# Mutational analysis of a minibinder against the Lj965 prophage protein

The target was the Lj965 prophage protein from Methanosarcinaceae.

Target sequence: MSTLTNEEAKNYCRMEKKYLGNNMFYMPGEVHIPLHSVDRECEFILTVRINRVELTKASFQNRVRKSVVLLRIDLGGRMHRNPNHEDVPCPHIHIYKDGYDARWAYPLPSEFSDPSDAFKTLQEFMDYCNITLKPPIQKGLELY

Starting minibinder sequence: MEEEIKKLLDHFQRQYGFDHFDDFEDAFKHFLEFLEDHGIDVEKYRELIRRILEEAYQEWLKEQ

This is the structural model for those sequences.
Amino acid sequence: MSTLTNEEAKNYCRMEKKYLGNNMFYMPGEVHIPLHSVDRECEFILTVRINRVELTKASFQNRVRKSVVLLRIDLGGRMHRNPNHEDVPCPHIHIYKDGYDARWAYPLPSEFSDPSDAFKTLQEFMDYCNITLKPPIQKGLELY
Amino acid sequence: MEEEIKKLLDHFQRQYGFDHFDDFEDAFKHFLEFLEDHGIDVEKYRELIRRILEEAYQEWLKEQ
Repeated sequence: MSTLTNEEAKNYCRMEKKYLGNNMFYMPGEVHIPLHSVDRECEFILTVRINRVELTKASFQNRVRKSVVLLRIDLGGRMHRNPNHEDVPCPHIHIYKDGYDARWAYPLPSEFSDPSDAFKTLQEFMDYCNITLKPPIQKGLELY
Repeated sequence: MEEEIKKLLDHFQRQYGFDHFDDFEDAFKHFLEFLEDHGIDVEKYRELIRRILEEAYQEWLKEQ
């Protein structure tokens, strides 16, 4: 089973991450964006999902080792039942915990100033993940 | 193969939970992607994967 200790997960969360590609990304929709650590030895995936019908419904996540979710924010969705059987309303943040993967959710931290604004929250999420060279993500005006 | 898919479903549910997805088809799309990332030939086992996920999804719905 490919798992992280809590200390490894904290180190990955703090690690400086950079988008080194050349693509422009458009929202609403769903994209999976590869990121790299400064030394390029660690690979991460930033997933950005904004619902095409309900633009306040969104999910942003960062994964390491292809599949391990470190952090995920859910906006405008359903409440989550934590392993202790308590329900956490949306918006909330999932944080990796050894033995639980990303099953634990918590109230959204105060760094996220306006959860009704998915694009602003995306920028704050990238900052929260320490993504210092951000992928360019635009509103999908070109589809208009 | 069925046992391996069920183990991976447990991991999938621990990372996402069914409450994350809009509906069954959304969950199925993401579970296929998850399994493919873990080396499963999703086209060969598509119907088995669907059955396994659907059983778990229906059980989750009963508990809501």

All structures and binding outcomes described here were predicted computationally, and none was measured.

(1) Predicted binding was reduced after H20F/D26E, relative to the starting design. The binder's loop residue H20 had rested against target R72 and hydrogen-bonded to target D74, while D26, in binder helix 2, had formed a salt bridge with target R49. Phenylalanine cannot make that hydrogen bond, and glutamate holds its charge farther out. Either could have mattered, but the variant could not be placed reliably on the target.

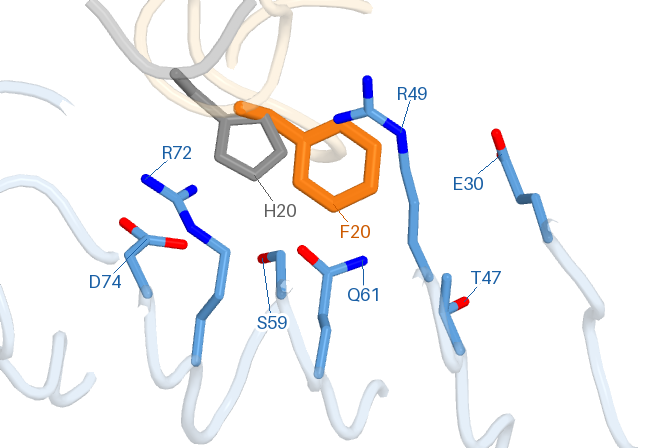
H20F is shown near target R49, R72 and D74, with the old side chain in gray, the new one in orange and target residues in blue. These views use one predicted model apiece and draw its polar contacts as dashes; the text counts only contacts that most of the models share.

(2) The W60L variant was predicted to bind more loosely than the starting design, which remained the current lead. W60, in binder helix 3, had only grazed target R78, and the variant had no dependable binding mode. So marginal a contact did not explain the loss, although the large ring may have supported the binder's own fold.

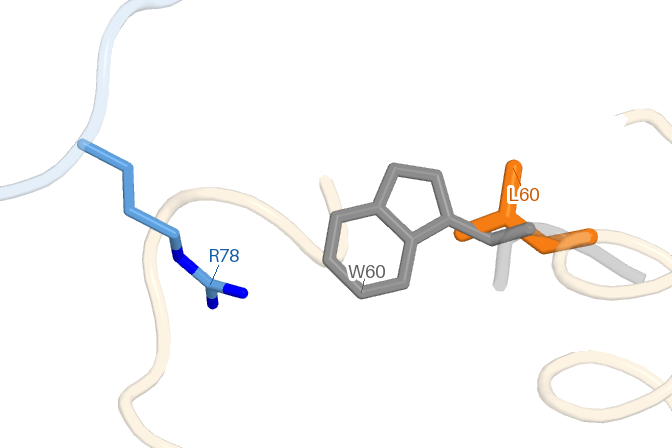
W60L is shown beside target R78.

(3) D26F made for a worse binder in the model. It replaced the helix 2 carboxylate that had paired with target R49 with an uncharged ring, and the resulting complex was uncertain. Aromatic rings can stack on arginine, but here that possibility seemed a poor substitute for a salt bridge.

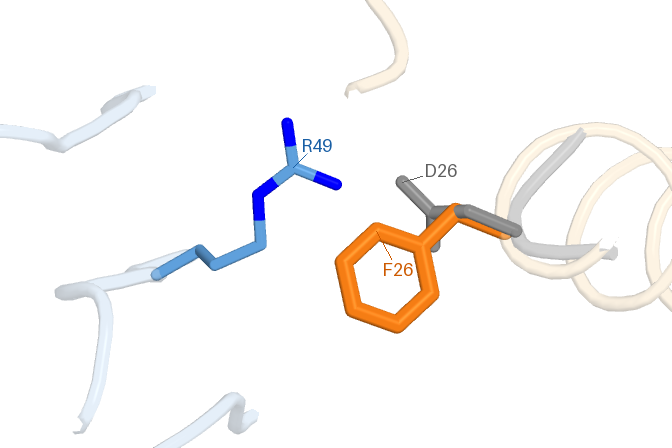
D26F is shown beside target R49.

(4) Modelled with the target, the Y16K variant emerged as a weaker binder. The binder's loop residue Y16 had hydrogen-bonded to target Q61, lain against target V69 and bonded through its backbone to target R72. No reliable arrangement was found with lysine, which lacks the ring and probably brought positive charge unfavorably close to that arginine.

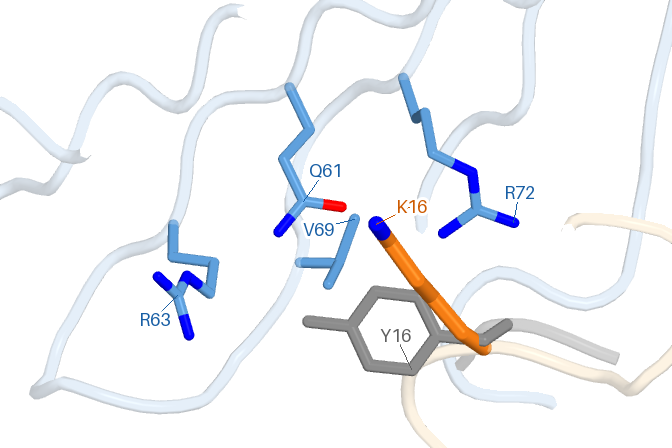
Y16K is shown among target Q61, R63, V69 and R72.

(5) Incorporating D19S/D37E reduced the expected affinity. In the binder loop, D19 had leaned on target H80 and hydrogen-bonded to it, whereas D37 in helix 2 had no persistent partner. Serine may have been too short to preserve the histidine contact, but the variant's placement was unresolved and neither mutation was tested alone.

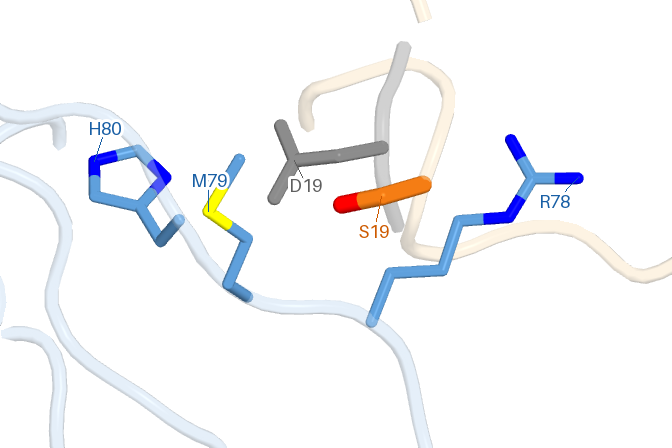
D19S is shown with target R78, M79 and H80.

(6) D22E/K29G appeared detrimental to predicted binding. The binder's loop residue D22 had formed salt bridges with target R49 and K57, while K29 in helix 2 had merely brushed target E30. With no trustworthy complex to inspect, the cause remained open: the longer acid may have fitted poorly between its partners, or glycine may have destabilized the helix.

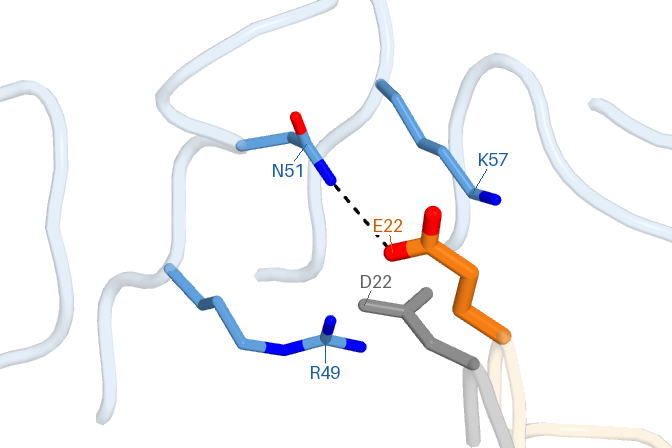
D22E is shown with target R49, N51 and K57.

(7) Computed binding fell after Q15R. In binder helix 1, Q15 had hydrogen-bonded to the backbone of target S67, nestled against target V69 and D101, and bonded through its own backbone to target R72. The variant could not be positioned with confidence. Despite the nearby aspartate, arginine was perhaps too long or too positive for this site.

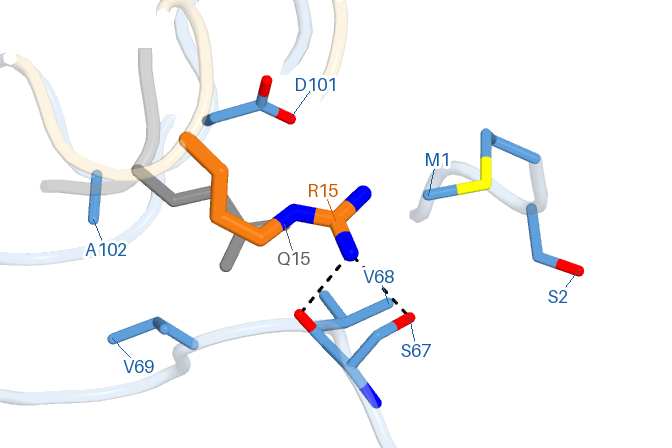
Q15R is shown near target S67, V69 and D101.

(8) The E33M variant was predicted to bind more tightly and became the current lead. E33, in binder helix 2, had made no lasting target contact, but methionine settled against target H32, plausibly because its flexible, nonpolar chain suited the face of the ring. Elsewhere, binder K29 gained a salt bridge with target E30, and binder Y16 came into close contact with target Q61. Binder Q15 gained a hydrogen bond to target D101, while losing its bond to the target S67 backbone and its packing against target V69.

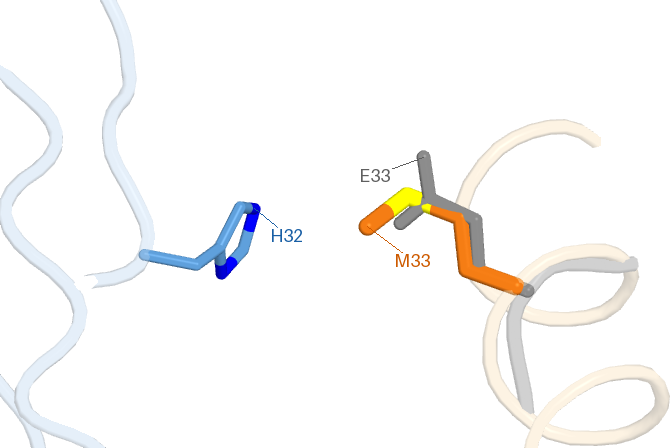
E33M is shown beside target H32.

(9) H20R made for a far worse predicted binder than the current lead. The loop histidine had lain against target R72 while hydrogen-bonding to target D74, and no convincing complex formed with arginine. A longer, positively charged side chain would plausibly be repelled by target R72. Together with trial 1, this suggested a preference for a compact, polar ring.

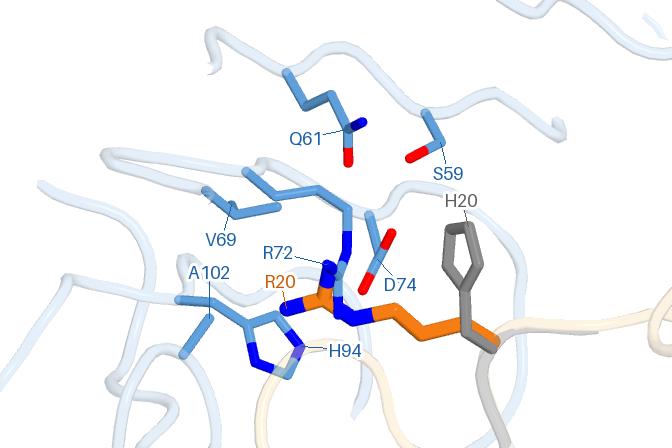
H20R, laid onto the earlier design's pose, is shown near target Q61, R72 and D74.

(10) In the modelled complex, Y16E/K29R was a much weaker binder. Binder Y16 had been hydrogen-bonded to target Q61 and seated against target Q61 and V69, and binder K29 had been paired with target E30. The new contacts could not be established. Since arginine preserved the charge at position 29, loss of the tyrosine was the likelier cause, though it was not isolated.

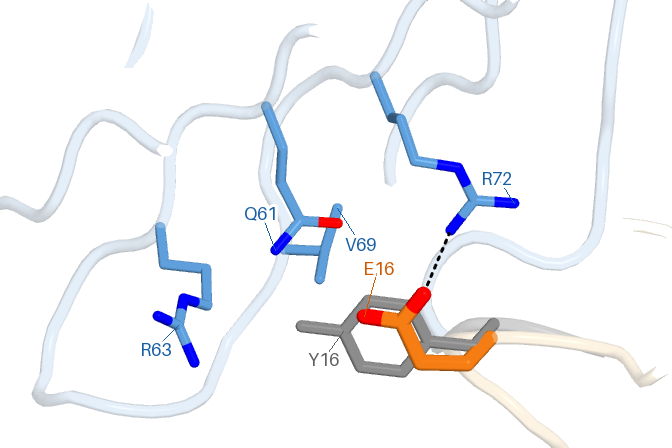
Y16E is shown among target Q61, R63, V69 and R72.

(11) Introducing F21N sharply reduced the predicted affinity. The binder's loop residue F21 had made only glancing contact with target R49 and R78, too little to account for the effect. The variant had no well-defined placement, and one possibility was that the phenyl ring had braced the loop carrying binder D19, H20 and D22.

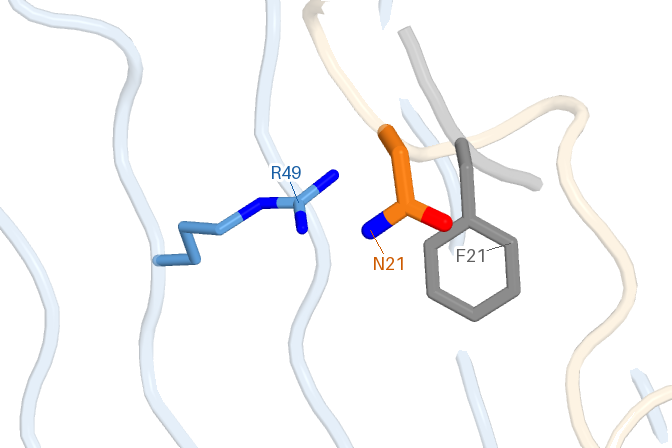
F21N is shown beside target R49.

(12) Y16E/K29E appeared highly detrimental to computed binding. The binder again lost the ring that had met target Q61 and V69, and an acid now replaced the lysine that had paired with target E30. No reliable complex was obtained. Charge repulsion may have contributed, but the large loss with either charge at position 29 pointed toward the shared Y16E mutation.

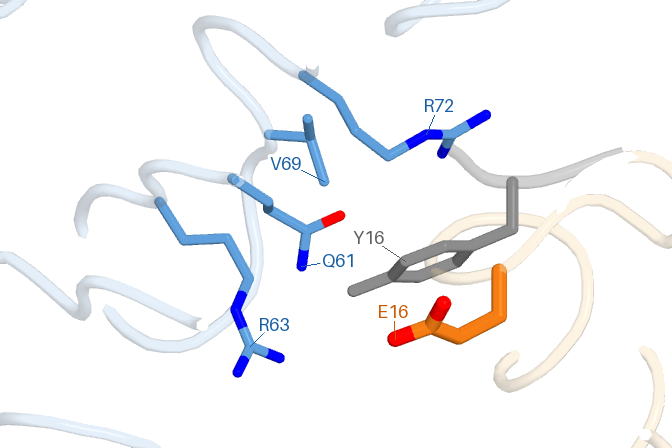
Y16E is shown with target Q61, R63, V69 and R72.

(13) Modelled binding declined after Q15Y/Y57E. In binder helix 1, Y15 retained the hydrogen bond to target D101 and the backbone bond to target R72. It lost the bond that Q15 made to the target V69 backbone in the current lead, and lay against target V68, V69, D101 and A102. Position 57, in binder helix 3, had no stable target contact before or after. Binder D22 gained a hydrogen bond to target N51, but binder F34 and H38 lost their contacts with target S67, and binder D37 lost a salt bridge with target R63. The bulky ring may have displaced helix 2, although an effect of Y57E on the fold could not be excluded.

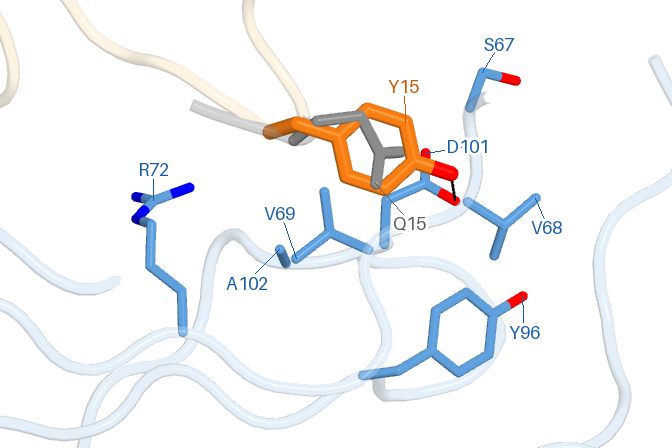
Q15Y is shown near target V68, V69, R72, D101 and A102.

(14) The D10E/H11F variant was computed to bind more tightly than the current lead, and both mutations were carried forward with E33M. In binder helix 1, H11 had rested on target M1, whereas F11 lay against target T3. Neither acid at position 10 engaged the target steadily. A nonpolar ring could suit the threonine methyl group, but the contributions of the two mutations were not separated.

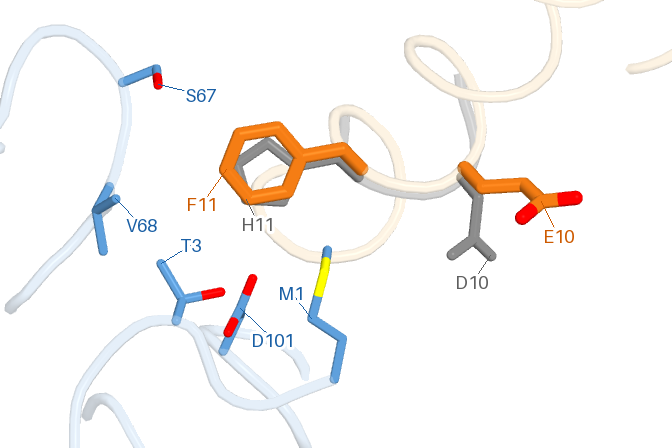
D10E/H11F is shown near target M1, T3, V68 and D101.

(15) D37I made for a far better binder in the prediction and joined the current lead. Beforehand, D37 in binder helix 2 had only skimmed target R63 and K66. Isoleucine fitted against target K66, and binder Y16 gained side-chain contact with target R72. Lysine offers a long hydrocarbon stem as well as a charge, and covering that stem was probably worth more than a loosely engaged acid.

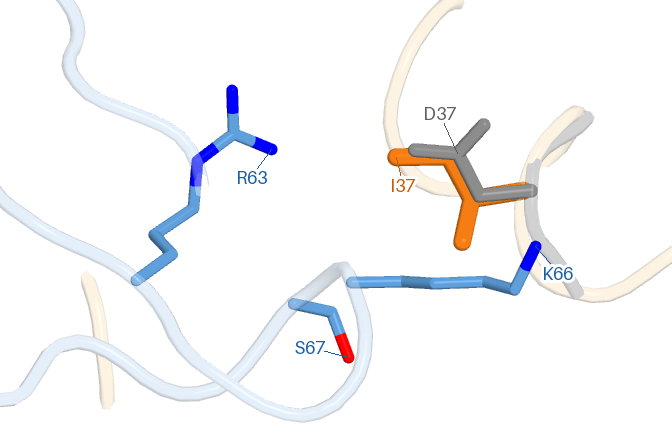
D37I is shown with target R63, K66 and S67.

(16) The F11Y variant was modelled as a weaker binder than the current lead. The ring in binder helix 1 exchanged its contact with target T3 for one with target M1, the partner histidine had used. The added hydroxyl may have disfavored the position beside the threonine, consistent with a preference for a wholly nonpolar ring.

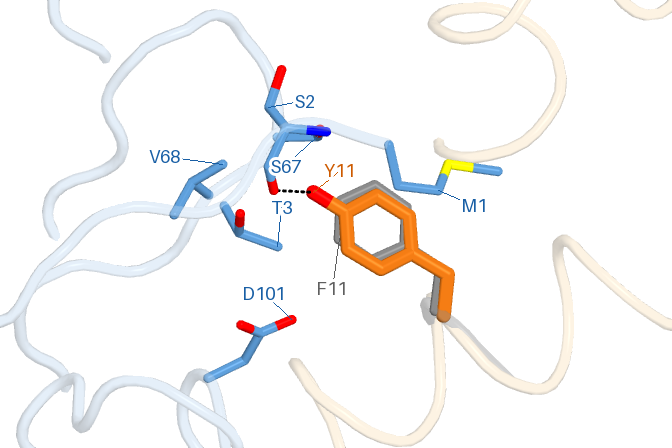
F11Y is shown near target M1, S2 and T3.

(17) Incorporating Y16D/D19Y greatly lowered the expected affinity. In the binder loop, Y16 had engaged target Q61, V69 and R72, and D19 had hydrogen-bonded to target H80. The exchange preserved the loop's composition but left the binding mode undetermined. This suggested that the placement of ring and acid mattered, without showing which mutation cost more.

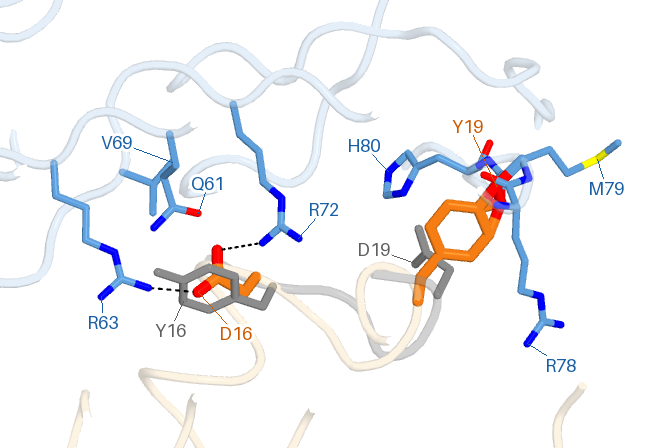
Y16D/D19Y is shown with target Q61, V69, R72 and H80.

(18) D26Q appeared detrimental to predicted binding and was not retained. The salt bridge from binder helix 2 to target R49 dwindled to a faint contact. Binder H20 gained a hydrogen bond to that arginine, but binder D22 lost its salt bridge to it, and binder H30 lost its packing against target E30. As with D26F, the result implied that the negative charge was important, perhaps for holding target R49 within reach of both binder aspartates.

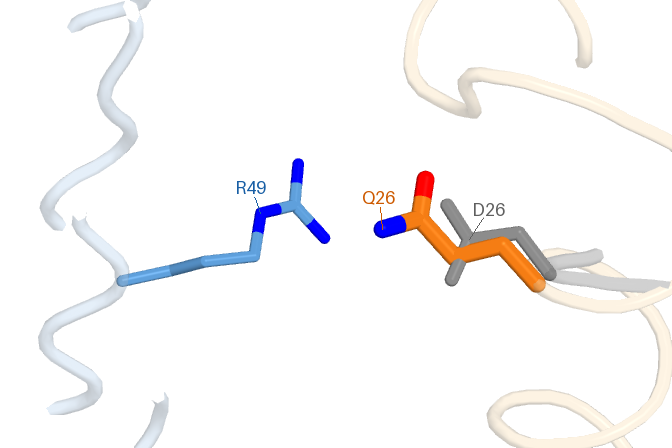
D26Q is shown beside target R49.

The best design overall carried D10E/H11F/E33M/D37I. It was predicted to bind far better than the starting design, and its interface was modelled with confidence.

Final sequence: MEEEIKKLLEFFQRQYGFDHFDDFEDAFKHFLMFLEIHGIDVEKYRELIRRILEEAYQEWLKEQ

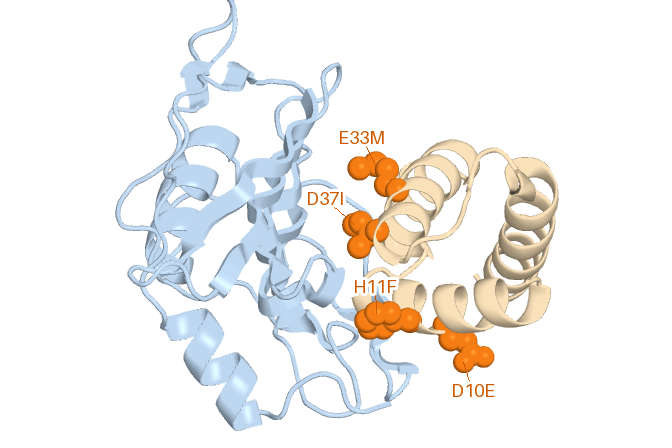
The whole final complex is shown with the target in pale blue, the binder in pale orange and the side chains that differ from the start as orange spheres.

The predictions favored a binder that preserved a largely polar core of contacts. At the end of binder helix 1, R14 and Q15 engaged target D101 and nearby backbone. In the binder loop, Y16 supplied a hydrogen-bonding aromatic side chain against target Q61, V69 and R72, D19 met target H80, and H20 offered a small polar ring to target R72 and D74. Short acids suited binder positions 22 and 26, where both paired with target R49 and the former also with target K57. Binder H30 contacted target E30, and binder F34 and H38 contacted target S67.

Around this core, the predictions favored nonpolar side chains on the binder: methionine at 33 against target H32, isoleucine at 37 against target K66, and phenylalanine rather than tyrosine at 11 against target T3. They disfavored positive charge at binder positions 15, 16 and 20, replacement of the Y16 ring by an acid in every combination tried, and loss of the charge at 26. They also argued against replacing the binder's F21 and W60, aromatic residues that mattered despite scant side-chain contact with the target.